# Editing a minibinder against a DUF4174 protein

The starting design was a helical, 69-residue minibinder that lay mainly with its second helix against the target, a DUF4174 domain-containing protein from Bacteroidota. All structures and binding effects described here were computed, and none was measured.

Target sequence: MKKIALILLTALSISANAQTKQSNMKEQKNYTIMLLMNATAKWLSLNRAERSAFFEKEVIPIFSKVGENTKINLYDSEYFHSSVSDFMIINTTHLDEYELIIELLRDTKIYGAPYFDIKDIIIGQENLFESFNEKFKSFN

Starting design: MTFAELIARHQAAEDPDEAALLLRMLEVYFKVRMGVEPPPEDVELLEEEGLSFDGFDEKDREVMRRALQ

The two are predicted to dock like this:
């Protein structure tokens, strides 16, 4: 008896991008990973042109290696938090794409110089958050 | 254990407590690969379960040892 109990998580119906998740009839886990980072003196010693060049030449190509299953957002938090200058939010249904990003980022000066101290990494599954977003939309 | 095996076990787990445990182990993996010391109780749990990660290099093993100090 290899029957997968088809518990449809219809509560995961979803923003317009979620329509691309027509496999919602199959249970599919959506993960949110937060990387909390603090800029080092080495990063802070770079001028704006040097930081932009690093980002364009070393970081953007890494982000471009993942497709539509993974979304990456970077946030400046220096003005809002004393020990976390930046954080990265990665949303993915494919943890192997997250692993690829991390392995490639490990090989850059982000980790190697380092330009950033990684303060923490948090992984969670997006169940309650998606239900909240759907509910919030229906009030509008 | 490889990363892919851990993901597959997590996604196949029917017991919610087992699924949560395996996700906790995934978090340990991700922390160590980026030089973040996991909580010592998580490292101890890995050892109690007899789990090890095939992909860890010398830097990763040092992070694990440091977490247990």
């Amino acid at each position: 008896m290899k029957k997968i109990a088809l518990i449809l998580l219809t509560a995961l119906s979803i923003s317009a991008n979620a329509q691309t998740k027509q496999s919602n009839m199959k249970e599919q886990k959506n993960y949110t990973i937060m990387l909390l980072m603090n800029a080092t003196a080495k990063w802070l010693s770079l001028n704006r042109a040097e930081r932009s060049a690093f980002f364009e030449k070393e970081v953007i190509p890494i982000f471009s290696k993942v497709g539509e299953n993974t979304k990456i957002n970077l946030y400046d938090s220096e003005y809002f938090h004393s020990s976390v200058s930046d954080f990265m939010i990665i949303n993915t249904t494919h943890l192997d794409e997250y692993e690829l990003i991390i392995e490639l980022l490990r090989d850059t000066k982000i980790y190697g110089a380092p330009y950033f101290d990684i303060k923490d990494i948090i992984i969670g599954q997006e169940n309650l958050f998606e239900s909240f977003n759907e509910k919030f939309k229906s009030f509008n | 254990m490889t990363f892919a095996e851990l993901i597959a076990r997590h996604q196949a787990a029917e017991d919610p407590d087992e699924a949560a445990l395996l996700l906790r182990m995934l978090e340990v993996y991700f922390k160590v690969r980026m030089g973040v010391e996991p909580p010592p109780e998580d490292v101890e749990l890995l050892e109690e379960e007899g789990l090890s990660f095939d992909g860890f290099d010398e830097k990763d093993r040092e992070v694990m040892r440091r977490a247990l100090q």

Along helix 2, binder L23, L26, F30 and M34 covered a hydrophobic surface formed by target Y31, L95, Y98, I102, I118, I121 and I123. Salt bridges bordered it, joining binder K31 to target D120, binder R33 to target E103, and binder D57 and D60 to target R106.

Each design was made from the baseline, the best design up to that point. Residues belong to the binder unless marked as the target's.

## 1. D60Y

Versus the baseline, the D60Y variant was probably the weaker binder. In helix 4, D60 had formed a salt bridge with target R106. Tyrosine offered a hydrogen bond and packing instead, perhaps a poor exchange for a complementary charge. The binder also shifted, and Y29 lost its hydrogen bond to target E99.

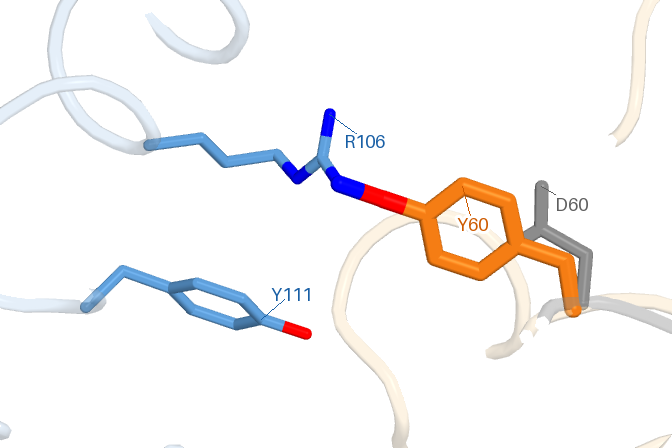
D60Y near target R106 and Y111, with the old binder laid onto the new pose (old side chain gray, new orange, target residues blue). Dashes in these pictures mark polar contacts in a single prediction; a bond that most other predictions lack is treated as absent in the text.

## 2. E27L

Against the target, the E27L variant was predicted to perform on par with the baseline, and it was not kept. E27, in helix 2, had rested on target I123, and leucine also reached target I121. The pose shifted and helix 1 lost contacts, possibly cancelling that gain.

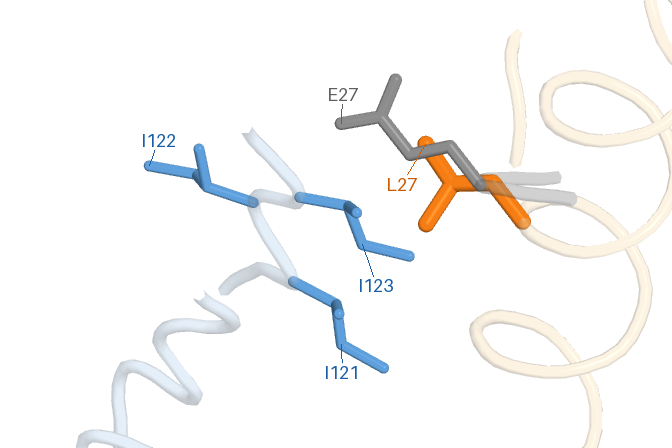
E27L beside target I121, I122 and I123.

## 3. F3W+D57H

As for F3W+D57H, the binder ended up binding worse in the prediction. F3, in helix 1, had lain against target L95 and E99, whereas tryptophan only grazed the latter. Histidine at loop position 57 gave up the salt bridge to target R106. Either loss could have been responsible.

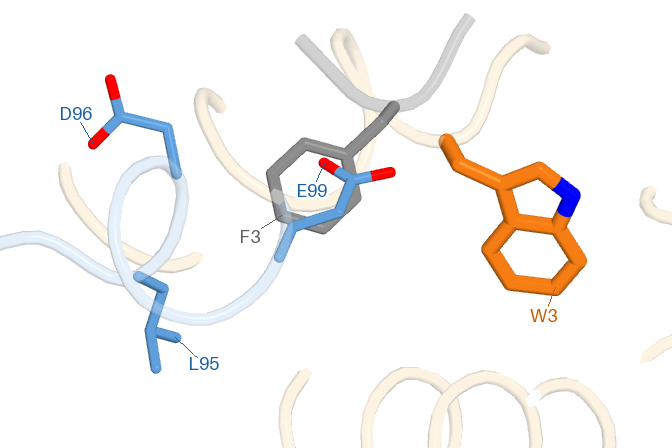
F3W with target L95, D96 and E99.

## 4. M34R

Bearing M34R, the binder was expected to bind the target far less strongly. M34 had nestled among target I102, I118 and I121. The variant could not be placed reliably, so its contacts were unknown, but a charge would plausibly be costly among these isoleucines.

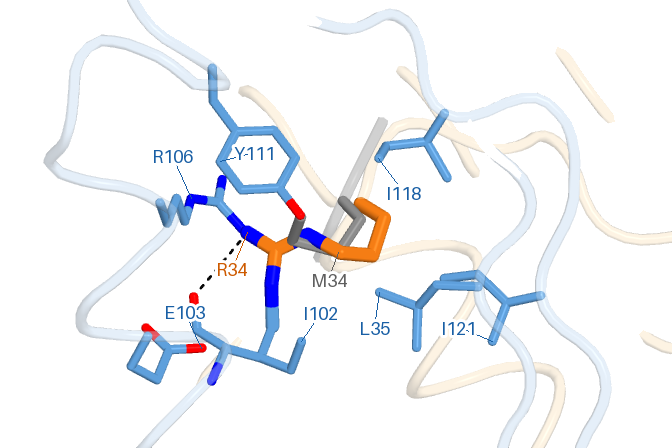
M34R with target residues including I102, I118 and I121.

## 5. E27N

Introduced into the binder, E27N improved the predicted affinity and gave a new baseline. Asparagine kept the contact with target I123 and added a hydrogen bond to the backbone of target I121. Its short amide apparently suited this strand, although F3 lost touch with target L95.

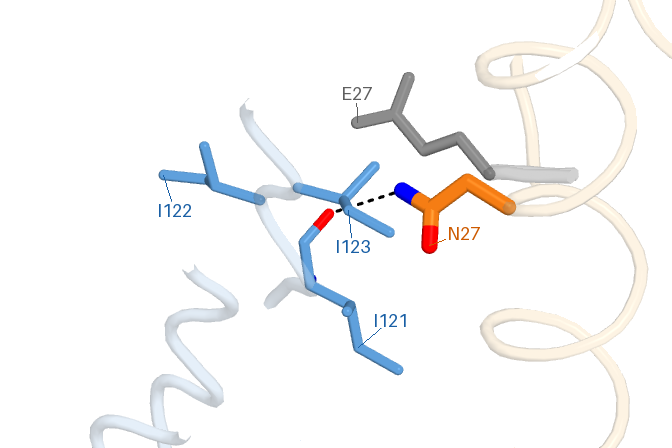
E27N alongside target I121, I122 and I123.

## 6. F30W

What F30W did to modelled binding was strengthen it, and the edit was carried forward. In the baseline, F30 had touched target Y98, E99 and I102. Tryptophan lay against target L95, Y98 and I123 and hydrogen-bonded to target E99. Its indole offers both a broad hydrophobic face and an NH donor, a likely match for a greasy patch bordered by an acid.

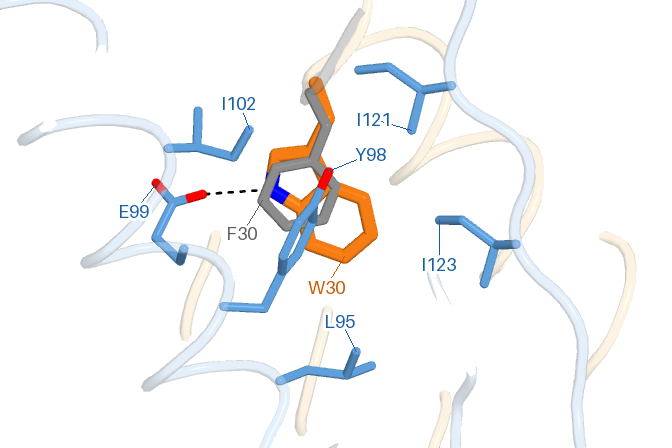
F30W among target L95, Y98, E99, I102, I121 and I123.

## 7. R33N

The R33N variant was probably a much weaker binder than the baseline. Late in helix 2, R33 had paired with target E103, despite lying near the like charge of target R106. Asparagine retained the packing and backbone hydrogen bond with target R106 but lost the salt bridge, the likely main cost. Y29 also stopped bonding to target E99.

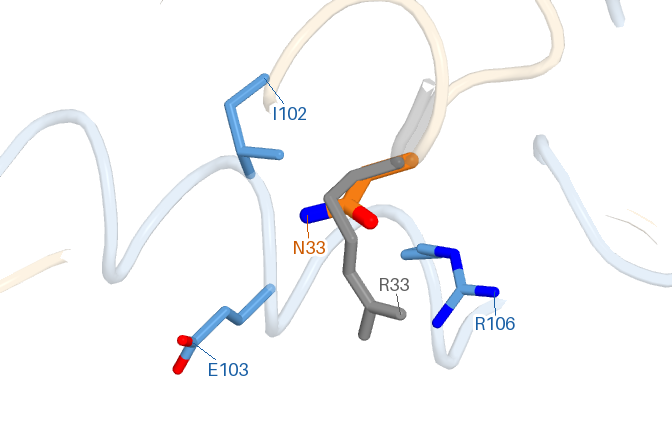
R33N with target I102, E103 and R106.

## 8. D15K+L23F

The D15K+L23F variant was computed to perform worse than the baseline. Loop position 15 had no lasting target contact before or after. Phenylalanine kept L23's contacts with target Y31 and I123 and added target L95, but N27 lost its bond to the target backbone. The larger ring may have disturbed the neighbouring fit, though the edits were not tested separately.

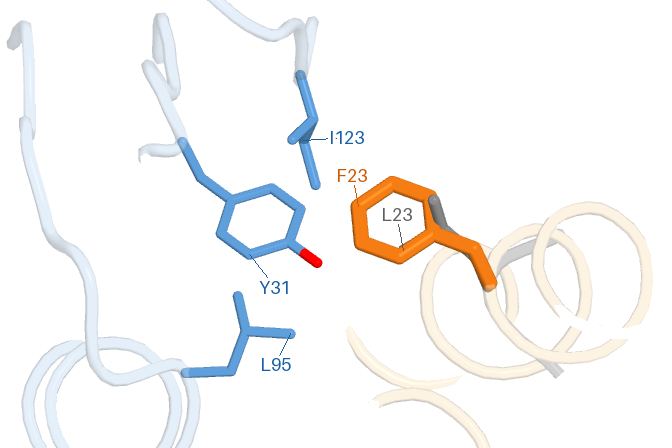
L23F with target Y31, L95 and I123, the old binder overlaid on the new pose.

## 9. N27L+R33A

With N27L+R33A, the binder ended up with far worse predicted binding. Leucine traded the hydrogen bond to the backbone of target I121 for packing, and alanine could not pair with target E103. The pose shifted, and salt bridges gained from D57 and D60 to target R106 apparently did not compensate.

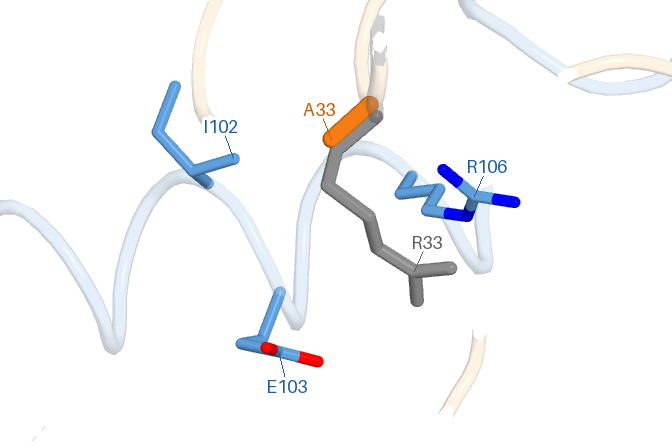
R33A near target I102, E103 and R106.

## 10. E14N+R33D

Carrying E14N+R33D, the binder was predicted to bind much less strongly. Loop position 14 made no steady target contact in either form. Aspartate at 33 formed a salt bridge with target R106 in place of arginine's with target E103, and Y29 lost its bond to target E99. This suggested that the two charge pairs were not interchangeable.

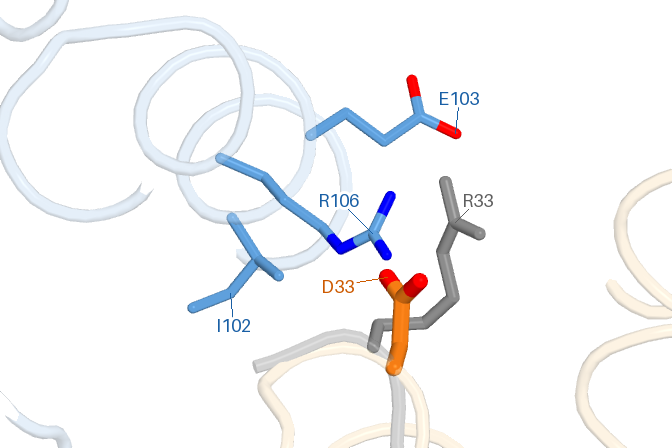
R33D beside target I102, E103 and R106.

## 11. A19E+K59R

Introduced together, A19E+K59R improved the computed affinity, and both joined the baseline. A19, early in helix 2, had only brushed target K29. Glutamate formed a salt bridge with that lysine, hydrogen-bonded to target Q125 and leaned on target L128. Position 59, in helix 4, had no stable target contact either way, so the longer reach at 19 was the likelier cause, though it was not isolated.

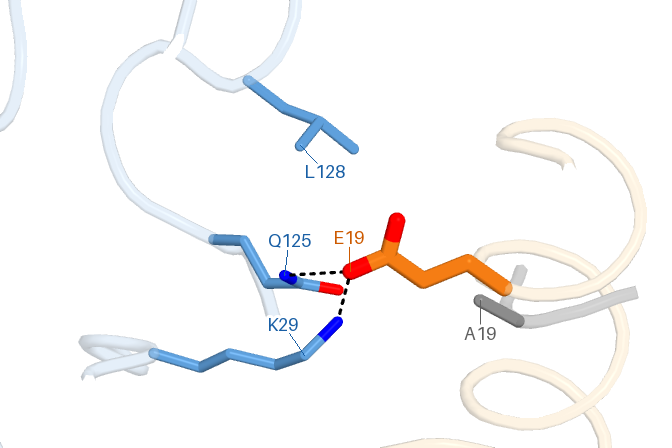
A19E with target K29, Q125 and L128.

## 12. W30V

What W30V did to predicted binding was weaken it greatly. Valine touched target Y98, I121 and I123, but lacked tryptophan's contacts with target L95 and I102 and its hydrogen bond to target E99. The binder shifted and both L23 and N27 lost contacts, suggesting that the large ring had helped seat the whole helix.

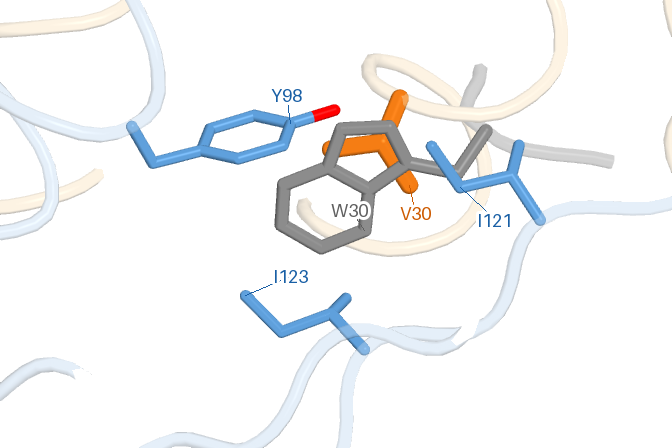
W30V with target Y98, I121 and I123, the old binder overlaid on the new pose.

## 13. N27L

Versus the baseline, the N27L variant was probably the weaker binder. Leucine rested on target I121 and I123, but its side chain could not hydrogen-bond to the strand, and W30 lost contact with target I102. As leucine had earlier only matched glutamate, asparagine's advantage seemed to lie in that bond more than in removing a charge.

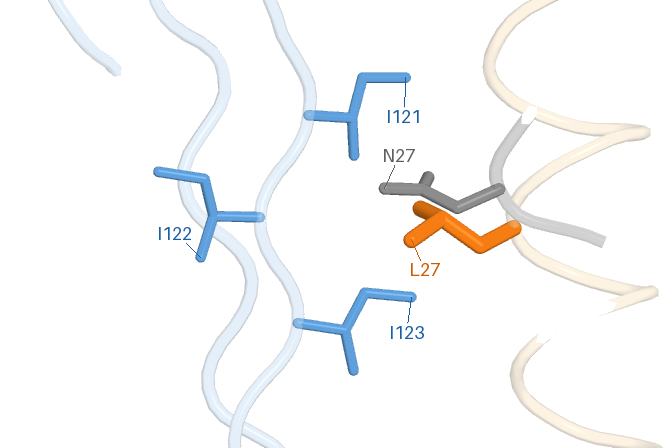
N27L next to target I121, I122 and I123.

## 14. E19Q+V32I

The E19Q+V32I variant was predicted to perform better than the baseline and replaced it. Glutamine exchanged the salt bridge with target K29 for packing, while keeping the contacts with target Q125 and L128. Nearby, Q11 and A13 gained backbone hydrogen bonds to target K29, and H10 bonded to target Q125. A neutral amide may have freed the lysine for these partners. Position 32, in helix 2, made no steady target contact, but an indirect contribution remained possible.

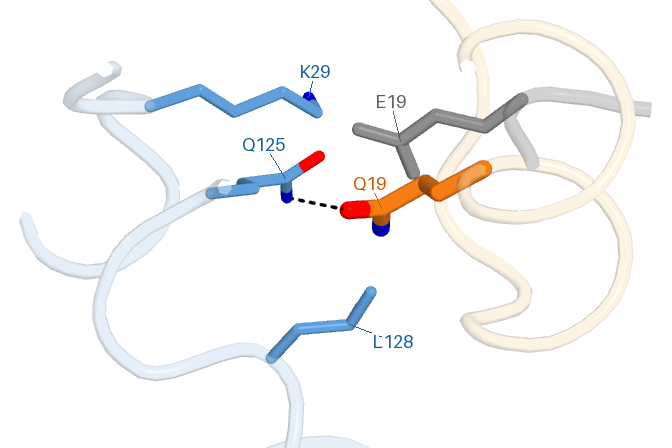
E19Q with target K29, Q125 and L128, the old binder overlaid on the new pose.

## 15. M34R+D60N

As for M34R+D60N, modelled binding ended up far worse. Arginine kept methionine's packing partners, bonded to the backbone of target I102 and paired with target E103. However, it brought a charge close to the isoleucines and to target R106, while N60 lost the salt bridge to that same arginine. Given design 4, M34R could have explained much of the drop.

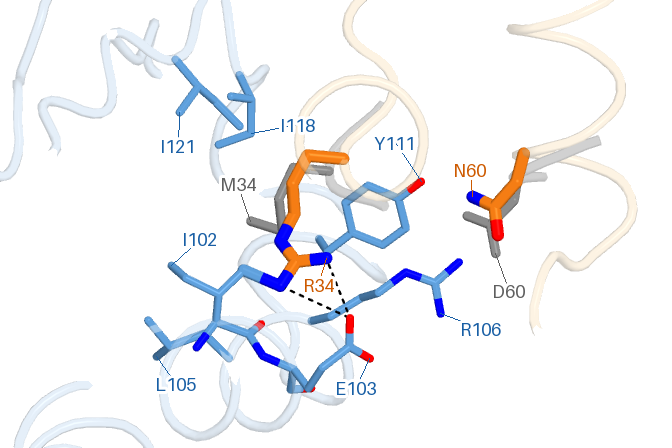
M34R+D60N with target residues including I102, E103, R106 and Y111.

## 16. I7V+Q19Y

Bearing I7V+Q19Y, the binder was expected to bind less strongly. Position 7, in helix 1, only skimmed the target in either form. Tyrosine kept the hydrogen bond to target Q125 and reached target F132, but left target L128. The bonds that H10, Q11 and A13 had gained in design 14 disappeared, perhaps displaced by the ring.

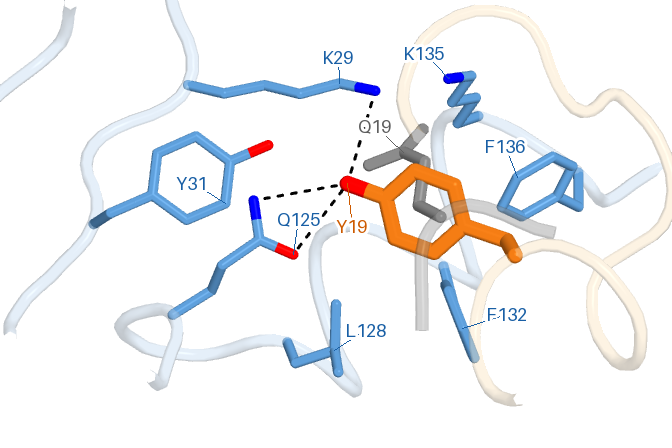
Q19Y with target residues including K29, Q125, L128 and F132.

## 17. D15Q+L23Y

Introduced into the binder, D15Q+L23Y severely compromised the predicted affinity. By now D15 formed a salt bridge with target K135, which glutamine lost. Tyrosine kept leucine's packing and added hydrogen bonds to the backbone of target I123 and G124, yet H10, Q11 and P16 lost contacts. The missing charge, the added bulk or both may have been to blame.

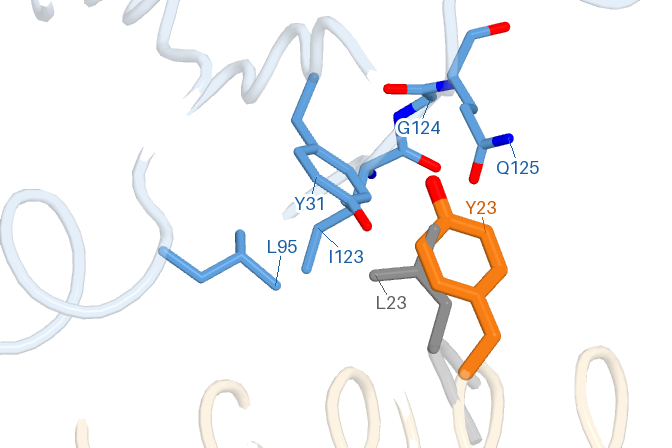
L23Y among target Y31, L95, I123, G124 and Q125.

## 18. A12G+R33A

What A12G+R33A did to computed binding was weaken it sharply. Position 12 had no lasting target contact, although glycine could have loosened helix 1. Alanine at 33 retained the packing and backbone bond with target R106 but lost the salt bridge to target E103, as every replacement of R33 had.

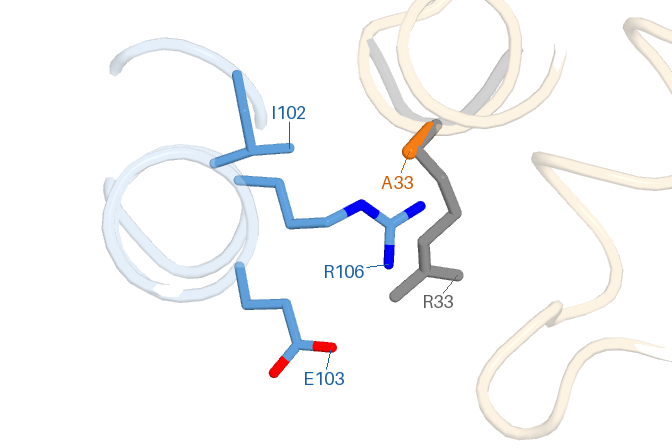
R33A with target I102, E103 and R106.

## The final design and what the target favors

Design 14 was the best overall, carrying A19Q+E27N+F30W+V32I+K59R relative to the start. It was predicted to bind far better than the starting design, with a confidently modelled interface.

Final design: MTFAELIARHQAAEDPDEQALLLRMLNVYWKIRMGVEPPPEDVELLEEEGLSFDGFDERDREVMRRALQ

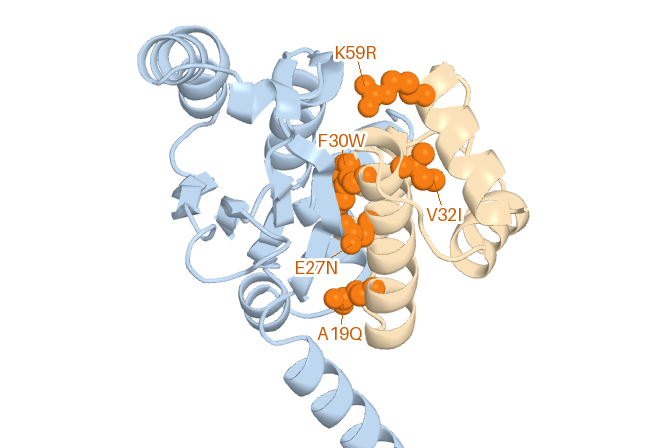
The final complex, with the target pale blue, the binder pale orange and side chains that differ from the start as orange spheres.

The predictions favored an interface carried by helix 2. Its centre preferred tryptophan at 30, covering the hydrophobic patch while bonding to target E99, and nonpolar methionine at 34 among the target's isoleucines. Around these, they favored a short amide at 27 for the backbone of target I121 and arginine at 33 for target E103. Aspartate at 60 suited target R106. Paired edits gave less certain support for glutamine at 19, near target K29 and Q125, and leucine at 23.

The predictions weighed most clearly against shrinking 30, replacing R33 or putting arginine at 34. Designs with aromatic rings at 19 or 23 also fared worse, though each carried a second edit. Extra contacts at one position often failed to help when established bonds elsewhere were lost.